Biochemist: The target is a PIN domain-containing protein with this sequence: MKLTLKVETADTAYEVVTNLYVIILWERKYKRKASDMAAGIGVEDLAFMAYEASKLNKIVVPADFDSFVKGLTNIEVVDTEAVNPT

The starting binder is a nanobody of 125 residues: DVQLVESGGGLVQPGGSLRLSCAASGRTSSIKSMGWFRQAPGKEREFVVAISWDGTTYDAVSLEGRFTISRDNAKNTVYLQINSLRPEDTAVYYCASSSRRGFPGANIFDAVDYWGQGTLVTVSS

Structure prediction before any mutation:
């Protein structure tokens, strides 16, 4: 499963796609299972996955997560057709 | 216009440390961040670390925290401390400046306003 996340800050807007590694990092940090996302996913969950995905895509983000979060103006899930387009 | 001058490059042994400096001159009031990129032989130029004037630091996760940036508050100068040097750190290191915080955007090179000439770091085994 891949999530496409749209990240907005005061300075820019861009999209990043999660991969299995980012999801595993999220599971480790928050002690949650990926299968439980359907029960609810918070803004912090999206921000963390976007943060880690941004780093993997060589997008320059602050060195710590809190600084990244402080700079966010919006974050949202954008559906991706890459897995099974209709 | 802004001029960026790097210094401190040279030959170093694996496991050693090196400190690079970059001094900005000219119309420096427009600078909101400065940082370091590097280009190894046969490779693309890559981001290393940066600092914005609001104090936020940025680093490339692949460098495992061995690269630390700092700023001299009284001078438009930034420093790159490189620890635990490895042969793969051999590269030309470039200073960069931006009028934007942290080199934003999906293409970080578009945010660079000025580049320095580069300083060579060679890590020989």
């Amino acid at each position: 499963m891949k999530l496409t996340l749209k990240v907005e800050t005061a300075d820019t807007a861009y999209e990043v796609v999660t991969n299995l590694y980012v999801i595993i990092l999220w599971e480790r940090k928050y002690k949650r299972k990926a299968s439980d996302m359907a029960a609810g996913i918070g803004v912090e969950d999206l921000a963390f996955m976007a943060y880690e995905a941004s780093k993997l895509n060589k997008i320059v983000v602050p060195a710590d997560f809190d600084s990244f979060v402080k700079g966010l103006t919006n974050i949202e899930v954008v559906d991706t057709e890459a897995v099974n387009p209709t | 216009d802004v001029q960026l001058v790097e210094s401190g490059g040279g030959l170093v042994q694996p496991g050693g440390s090196l400190r690079l400096s970059c001094a900005a001159s000219g119309r420096t009031s427009s600078i909101k961040s400065m940082g370091w990129f590097r280009q190894a032989p046969g490779k693309e130029r890559e981001f290393v670390v940066a600092i914005s004037w609001d104090g936020t630091t940025y680093d490339a996760v692949s460098l495992e925290g061995r690269f630390t940036i700092s700023r001299d508050n009284a001078k438009n100068t930034v420093y790159l401390q490189i620890n635990s040097l490895r042969p793969e750190d051999t590269a030309v290191y470039y200073c960069a400046s931006s009028s934007r915080r942290g080199f934003p955007g999906a293409n970080i090179f578009d945010a660079v306003d000025y580049w320095g000439q580069g300083t060579l770091v060679t890590v020989s085994s």

Where do the two meet?

Structural biologist: The site includes a target loop running through I59, V60, V61, P62 and A63, along with loop residues T9, D11 and T12, strand residues V7 and Y14, and helical residues K55, S67, F68 and G71. Numbering is sequential along each chain, with no antibody scheme.

In the binder's CDR2, T56 rests on target P62, T57 forms a backbone hydrogen bond with A63, and Y58 lies across V60, V61 and P62. In CDR3, P104 meets target D11 and T12, and I108 meets V60. The binder's framework adds F47 against target V60 and its own V61 against target K55. All structures and binding changes here are computational predictions, not experimental observations.

Biochemist: Each round is compared with the best design so far, the baseline. What does G102N do to the starting binder?

Structural biologist: It is predicted to be harmful. This CDR3 glycine only grazes target V60, and the asparagine variant cannot be placed reliably, so its contacts are unknown.

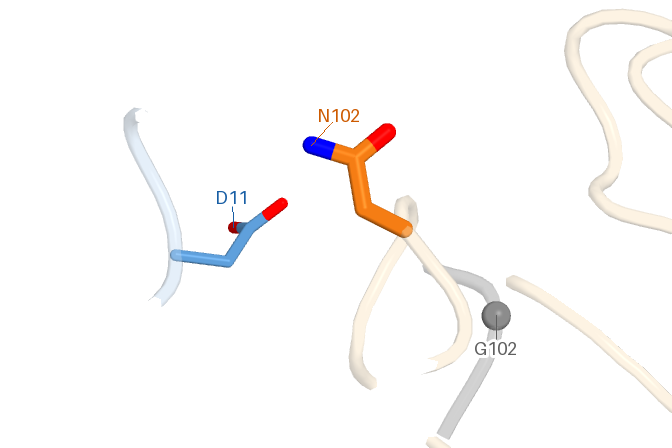
G102N laid onto the earlier design's pose near target D11, with the old side chain gray, the new one orange and target residues blue. Dashes in these pictures mark polar contacts in a single prediction; the discussion ignores those that don't recur across predictions.

Biochemist: What about an aromatic ring there, G102F?

Structural biologist: Predicted binding is again reduced, with no trustworthy pose. Since polar and hydrophobic replacements both do worse, the position may need glycine's small size or backbone freedom.

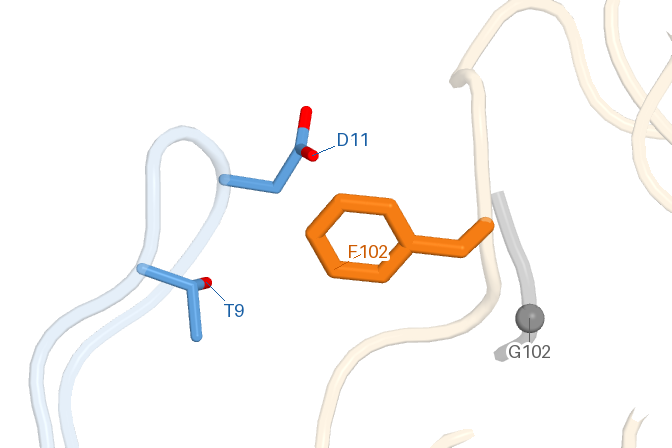
G102F with target T9 and D11.

Biochemist: And G105T, further along CDR3?

Structural biologist: Predicted binding is weaker. The glycine lightly touches target T12 and I59. Threonine's branched side chain might crowd that spot, though the variant's placement is too uncertain to tell.

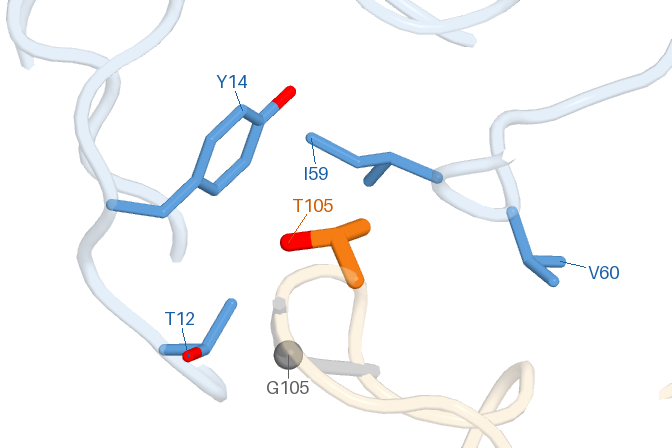
G105T with target T12, Y14, I59 and V60.

Biochemist: How does D59L in CDR2 fare?

Structural biologist: Predicted binding is unchanged. The aspartate skims target V61 and A63, while leucine skims only V61. The charge seems to matter little at this fringe position, and the baseline keeps D59.

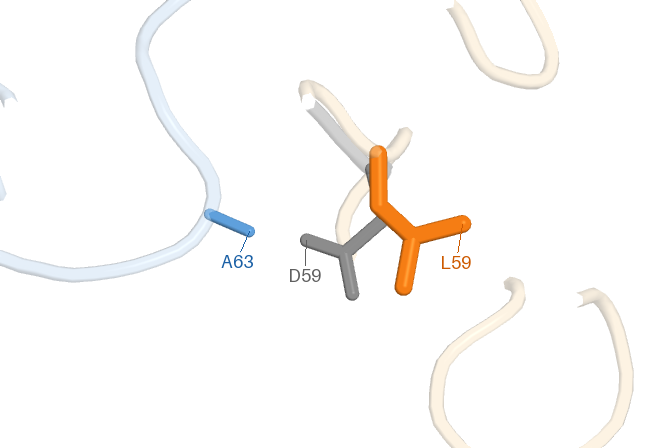
D59L with target A63.

Biochemist: What happens with G102P?

Structural biologist: It is predicted to be harmful. Glycine's faint contact with target V60 again gives way to an unreliable pose. Proline restricts the backbone, so this fits the idea that the loop needs a shape glycine adopts easily.

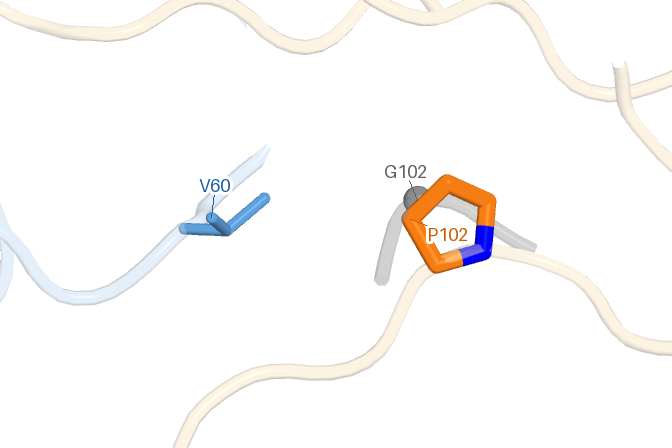
G102P with target V60.

Biochemist: And proline at another CDR3 position, I108P?

Structural biologist: Predicted binding is improved, and I108P enters the baseline. Both isoleucine and proline put a nonpolar surface against target V60, so the contacts don't explain the gain. The ring may steady the loop while preserving that packing.

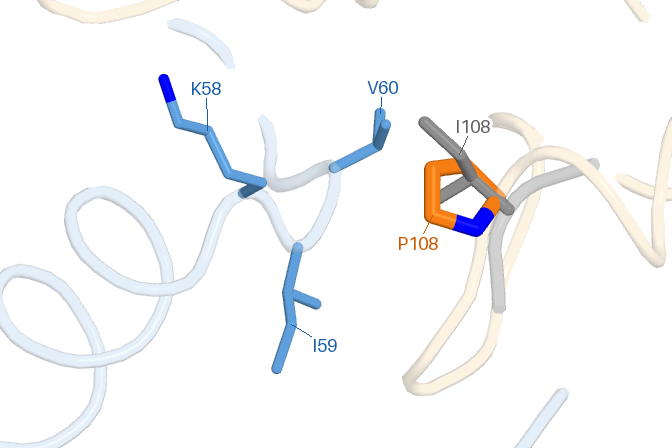
I108P with target K58, I59 and V60.

Biochemist: What does P104Q do on that background?

Structural biologist: It is predicted to be helpful and is carried forward. Proline sits against target D11 and T12, whereas glutamine hydrogen-bonds to Y14 and nestles against V61, P62 and F68. Its amide suits the tyrosine hydroxyl, and its methylenes can lie along nonpolar side chains.

Neighboring contacts change too. Binder G105 gains a backbone-to-backbone hydrogen bond with target V60, binder R100 settles against target D11, and binder R101 trades its salt bridge with D11 for a backbone hydrogen bond. The benefit may come from this whole rearrangement.

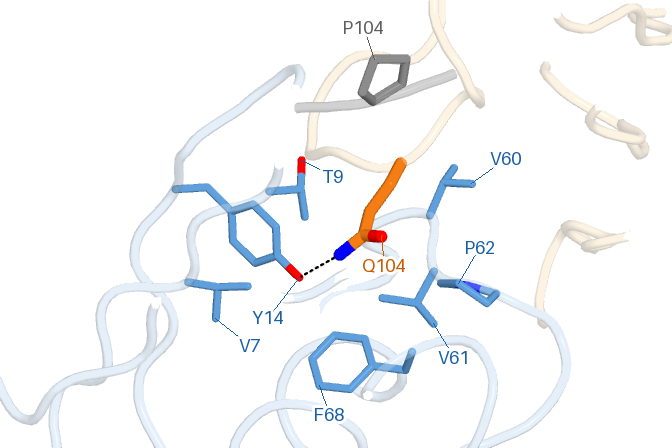
P104Q with target V7, T9, Y14, V60, V61, P62 and F68.

Biochemist: What about its neighbor, with F103L?

Structural biologist: Predicted binding is much weaker. Phenylalanine and leucine both just brush target V60, and binder Q104 even gains packing against target Y14, so the contacts don't account for the loss. Perhaps the phenyl ring supports the fold of CDR3 itself.

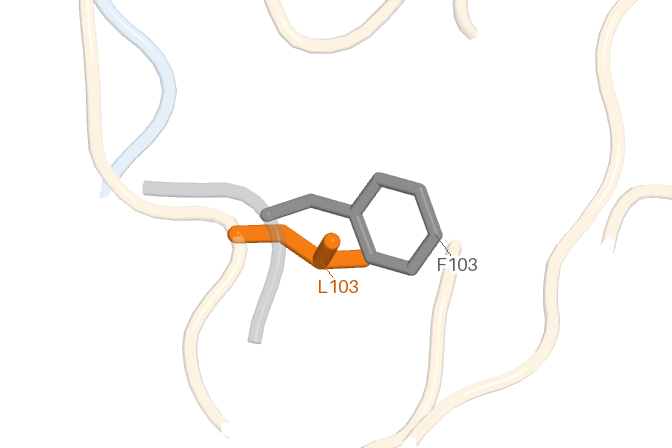
F103L, with no target residue close enough to be drawn.

Biochemist: R101G removes a positive charge. What follows?

Structural biologist: It is predicted to be harmless. In this baseline, R101 bonds to target D11 through the backbone, and glycine keeps that bond. The side chain appears dispensable, but with no gain the arginine stays.

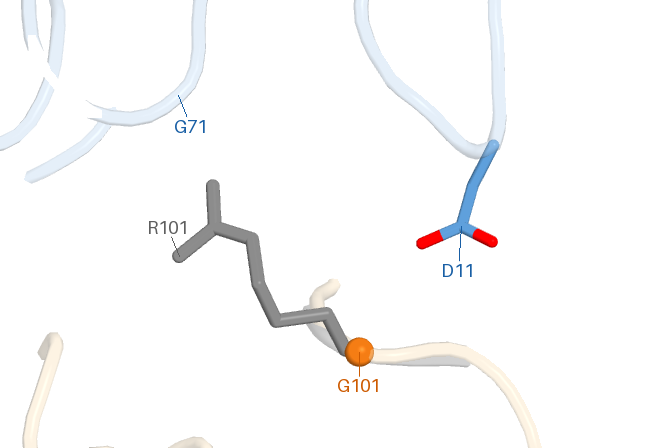
R101G with target D11 and G71.

Biochemist: And D59T, back in CDR2?

Structural biologist: Predicted binding is essentially unchanged, so the baseline stands. Like leucine, threonine retains a slight contact with target V61 and drops the one with A63, which again suggests a tolerant position.

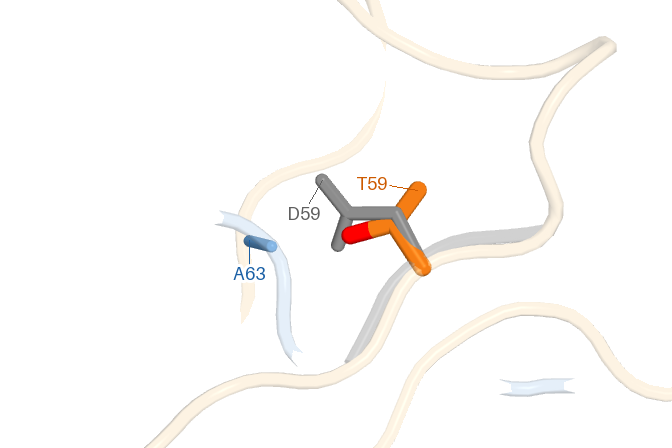
D59T with target A63.

Biochemist: How does the round with G105V go?

Structural biologist: Predicted binding is sharply reduced. The glycine now makes a main-chain hydrogen bond with target V60, and the valine variant has no dependable pose. Such a close approach between backbones probably leaves little room for a branched side chain.

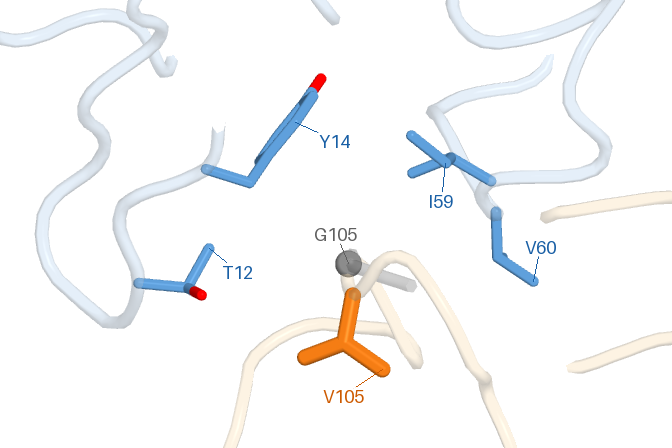
G105V with target T12, Y14, I59 and V60.

Biochemist: And G105W?

Structural biologist: It is predicted to be very harmful. Tryptophan keeps the bond to target V60 and adds packing on T12, but binder R100 loses its packing against target D11, and R101 its hydrogen bond to it. Accommodating a side chain here seems to disturb the surrounding loop, which could also apply to threonine and valine.

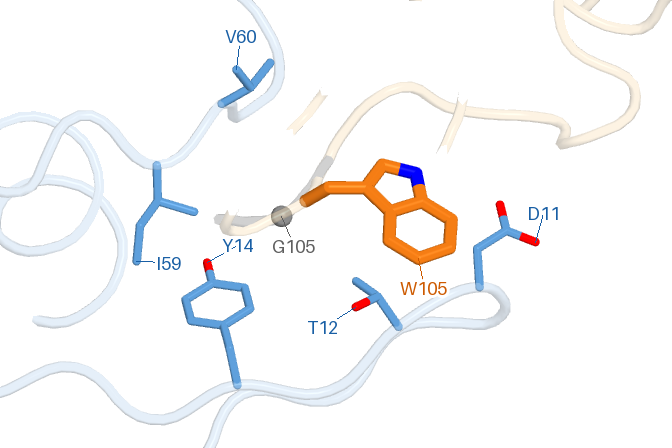
G105W with target D11, T12, Y14, I59 and V60.

Biochemist: What does T56N do in CDR2?

Structural biologist: Predicted binding is weaker. Threonine leans on target P62, while asparagine instead hydrogen-bonds to S67. A polar bond that competes with water may not repay the lost packing against the proline ring. T56 stays.

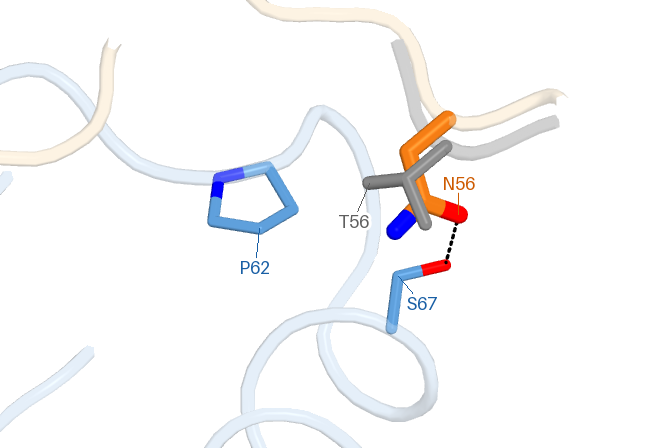
T56N with target P62 and S67.

Biochemist: What about A106P in CDR3?

Structural biologist: Predicted binding is stronger, and A106P joins the baseline. Alanine scarcely reaches target I59, but proline presses against both I59 and Y14. Its ring offers more nonpolar surface to these side chains and may also stiffen the loop.

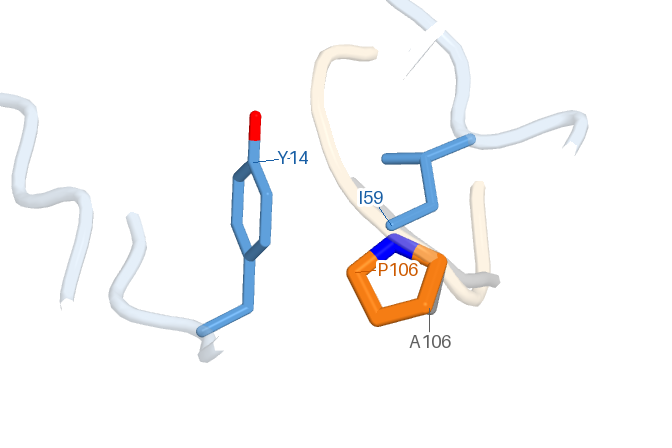
A106P with target Y14 and I59.

Biochemist: And changing that residue again, with P106G?

Structural biologist: Predicted binding is greatly reduced. Glycine makes only glancing contact with target Y14 and I59. Binder Q104 also loses its hydrogen bond to target Y14 and its packing on V61 and P62, and a new salt bridge from binder K32 to target D11 does not compensate. This suggests that P106, which is retained, also helps position Q104.

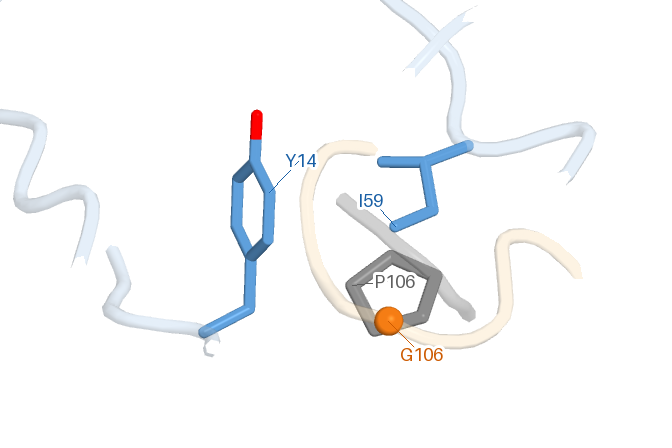
P106G with target Y14 and I59.

Biochemist: F103Y adds a hydroxyl. How does it fare?

Structural biologist: It is predicted to be harmful. Either ring has only marginal contact with target V60, so the interface offers no clear explanation. Taken with leucine, it hints that the loop prefers an aromatic ring without a polar tip.

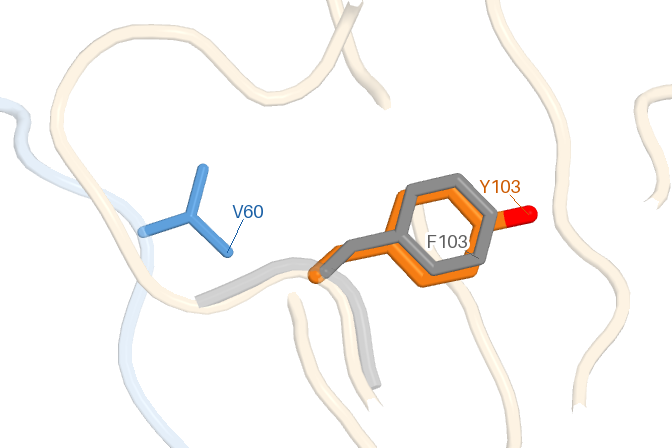
F103Y with target V60.

Biochemist: What happens with Q104P, now that P106 is present?

Structural biologist: Predicted binding is weaker, so glutamine stays. Proline returns to target D11 and T12, giving up the bond to Y14 and the packing on V61, P62 and F68. The contacts that binder R100, R101 and G105 gain with glutamine also vanish, supporting the idea that position 104 organizes its neighbors.

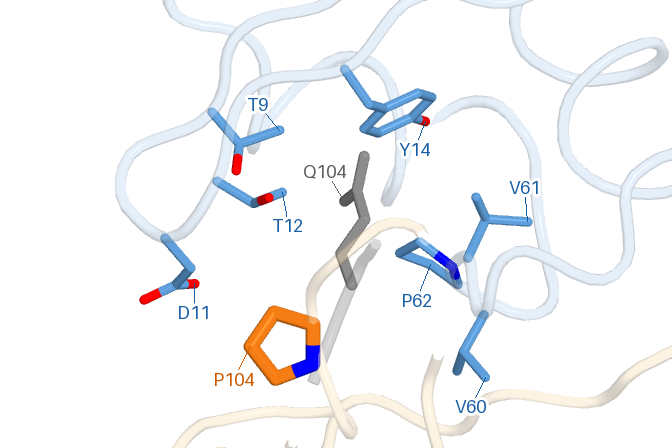
Q104P with target T9, D11, T12, Y14, V60, V61 and P62.

Biochemist: And T57V in CDR2?

Structural biologist: It is predicted to be harmless, and is not adopted. Valine has nearly threonine's shape, preserves the backbone hydrogen bond with target A63 and adds packing on that residue. The main chain probably supplies what matters here.

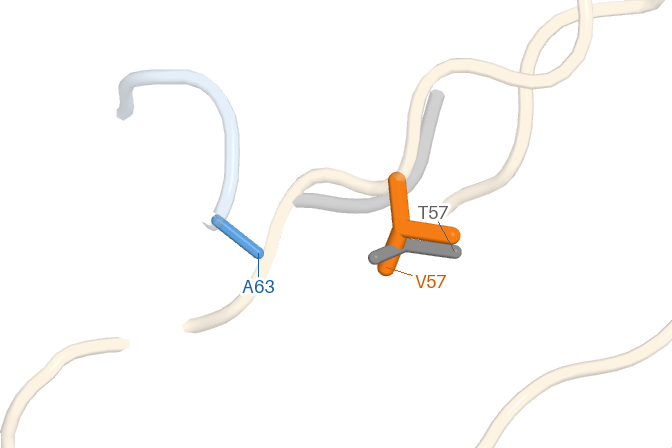
T57V with target A63.

Biochemist: Which design comes out best overall?

Structural biologist: The one carrying P104Q+A106P+I108P. Its predicted binding is much stronger than the starting nanobody's, with moderate confidence in the modelled interface. Its sequence is: DVQLVESGGGLVQPGGSLRLSCAASGRTSSIKSMGWFRQAPGKEREFVVAISWDGTTYDAVSLEGRFTISRDNAKNTVYLQINSLRPEDTAVYYCASSSRRGFQGPNPFDAVDYWGQGTLVTVSS

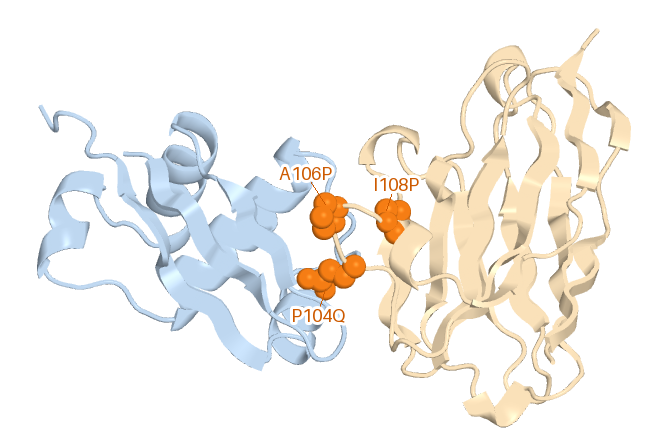
The whole final complex, with the target pale blue, the binder pale orange and the side chains that differ from the start as orange spheres.

Biochemist: So what does this target want from a binder?

Structural biologist: The predictions favor covering the target's nonpolar stretch from I59 to A63, together with Y14, while hydrogen-bonding to that stretch's backbone. In the binder's CDR3, that means glutamine at 104 to reach target Y14, glycine at 105 to approach the backbone of V60, and compact, rigid prolines at 106 against Y14 and I59 and at 108 against V60. Binder T56 supplies packing on target P62. The aromatic binder residues F47 and Y58 cover the same loop, though no edit tests them.

The predictions disfavor replacing binder G102 or G105, swapping F103 for leucine or tyrosine, putting proline at 104 or glycine at 106, and exchanging threonine's packing at 56 for asparagine's hydrogen bond. They tolerate the edits tried at binder 57 and 101, which bond through the backbone, and at peripheral 59. Sparse contact alone does not make a position free to change: G102 and F103 hardly meet the target, yet every replacement tried weakens predicted binding.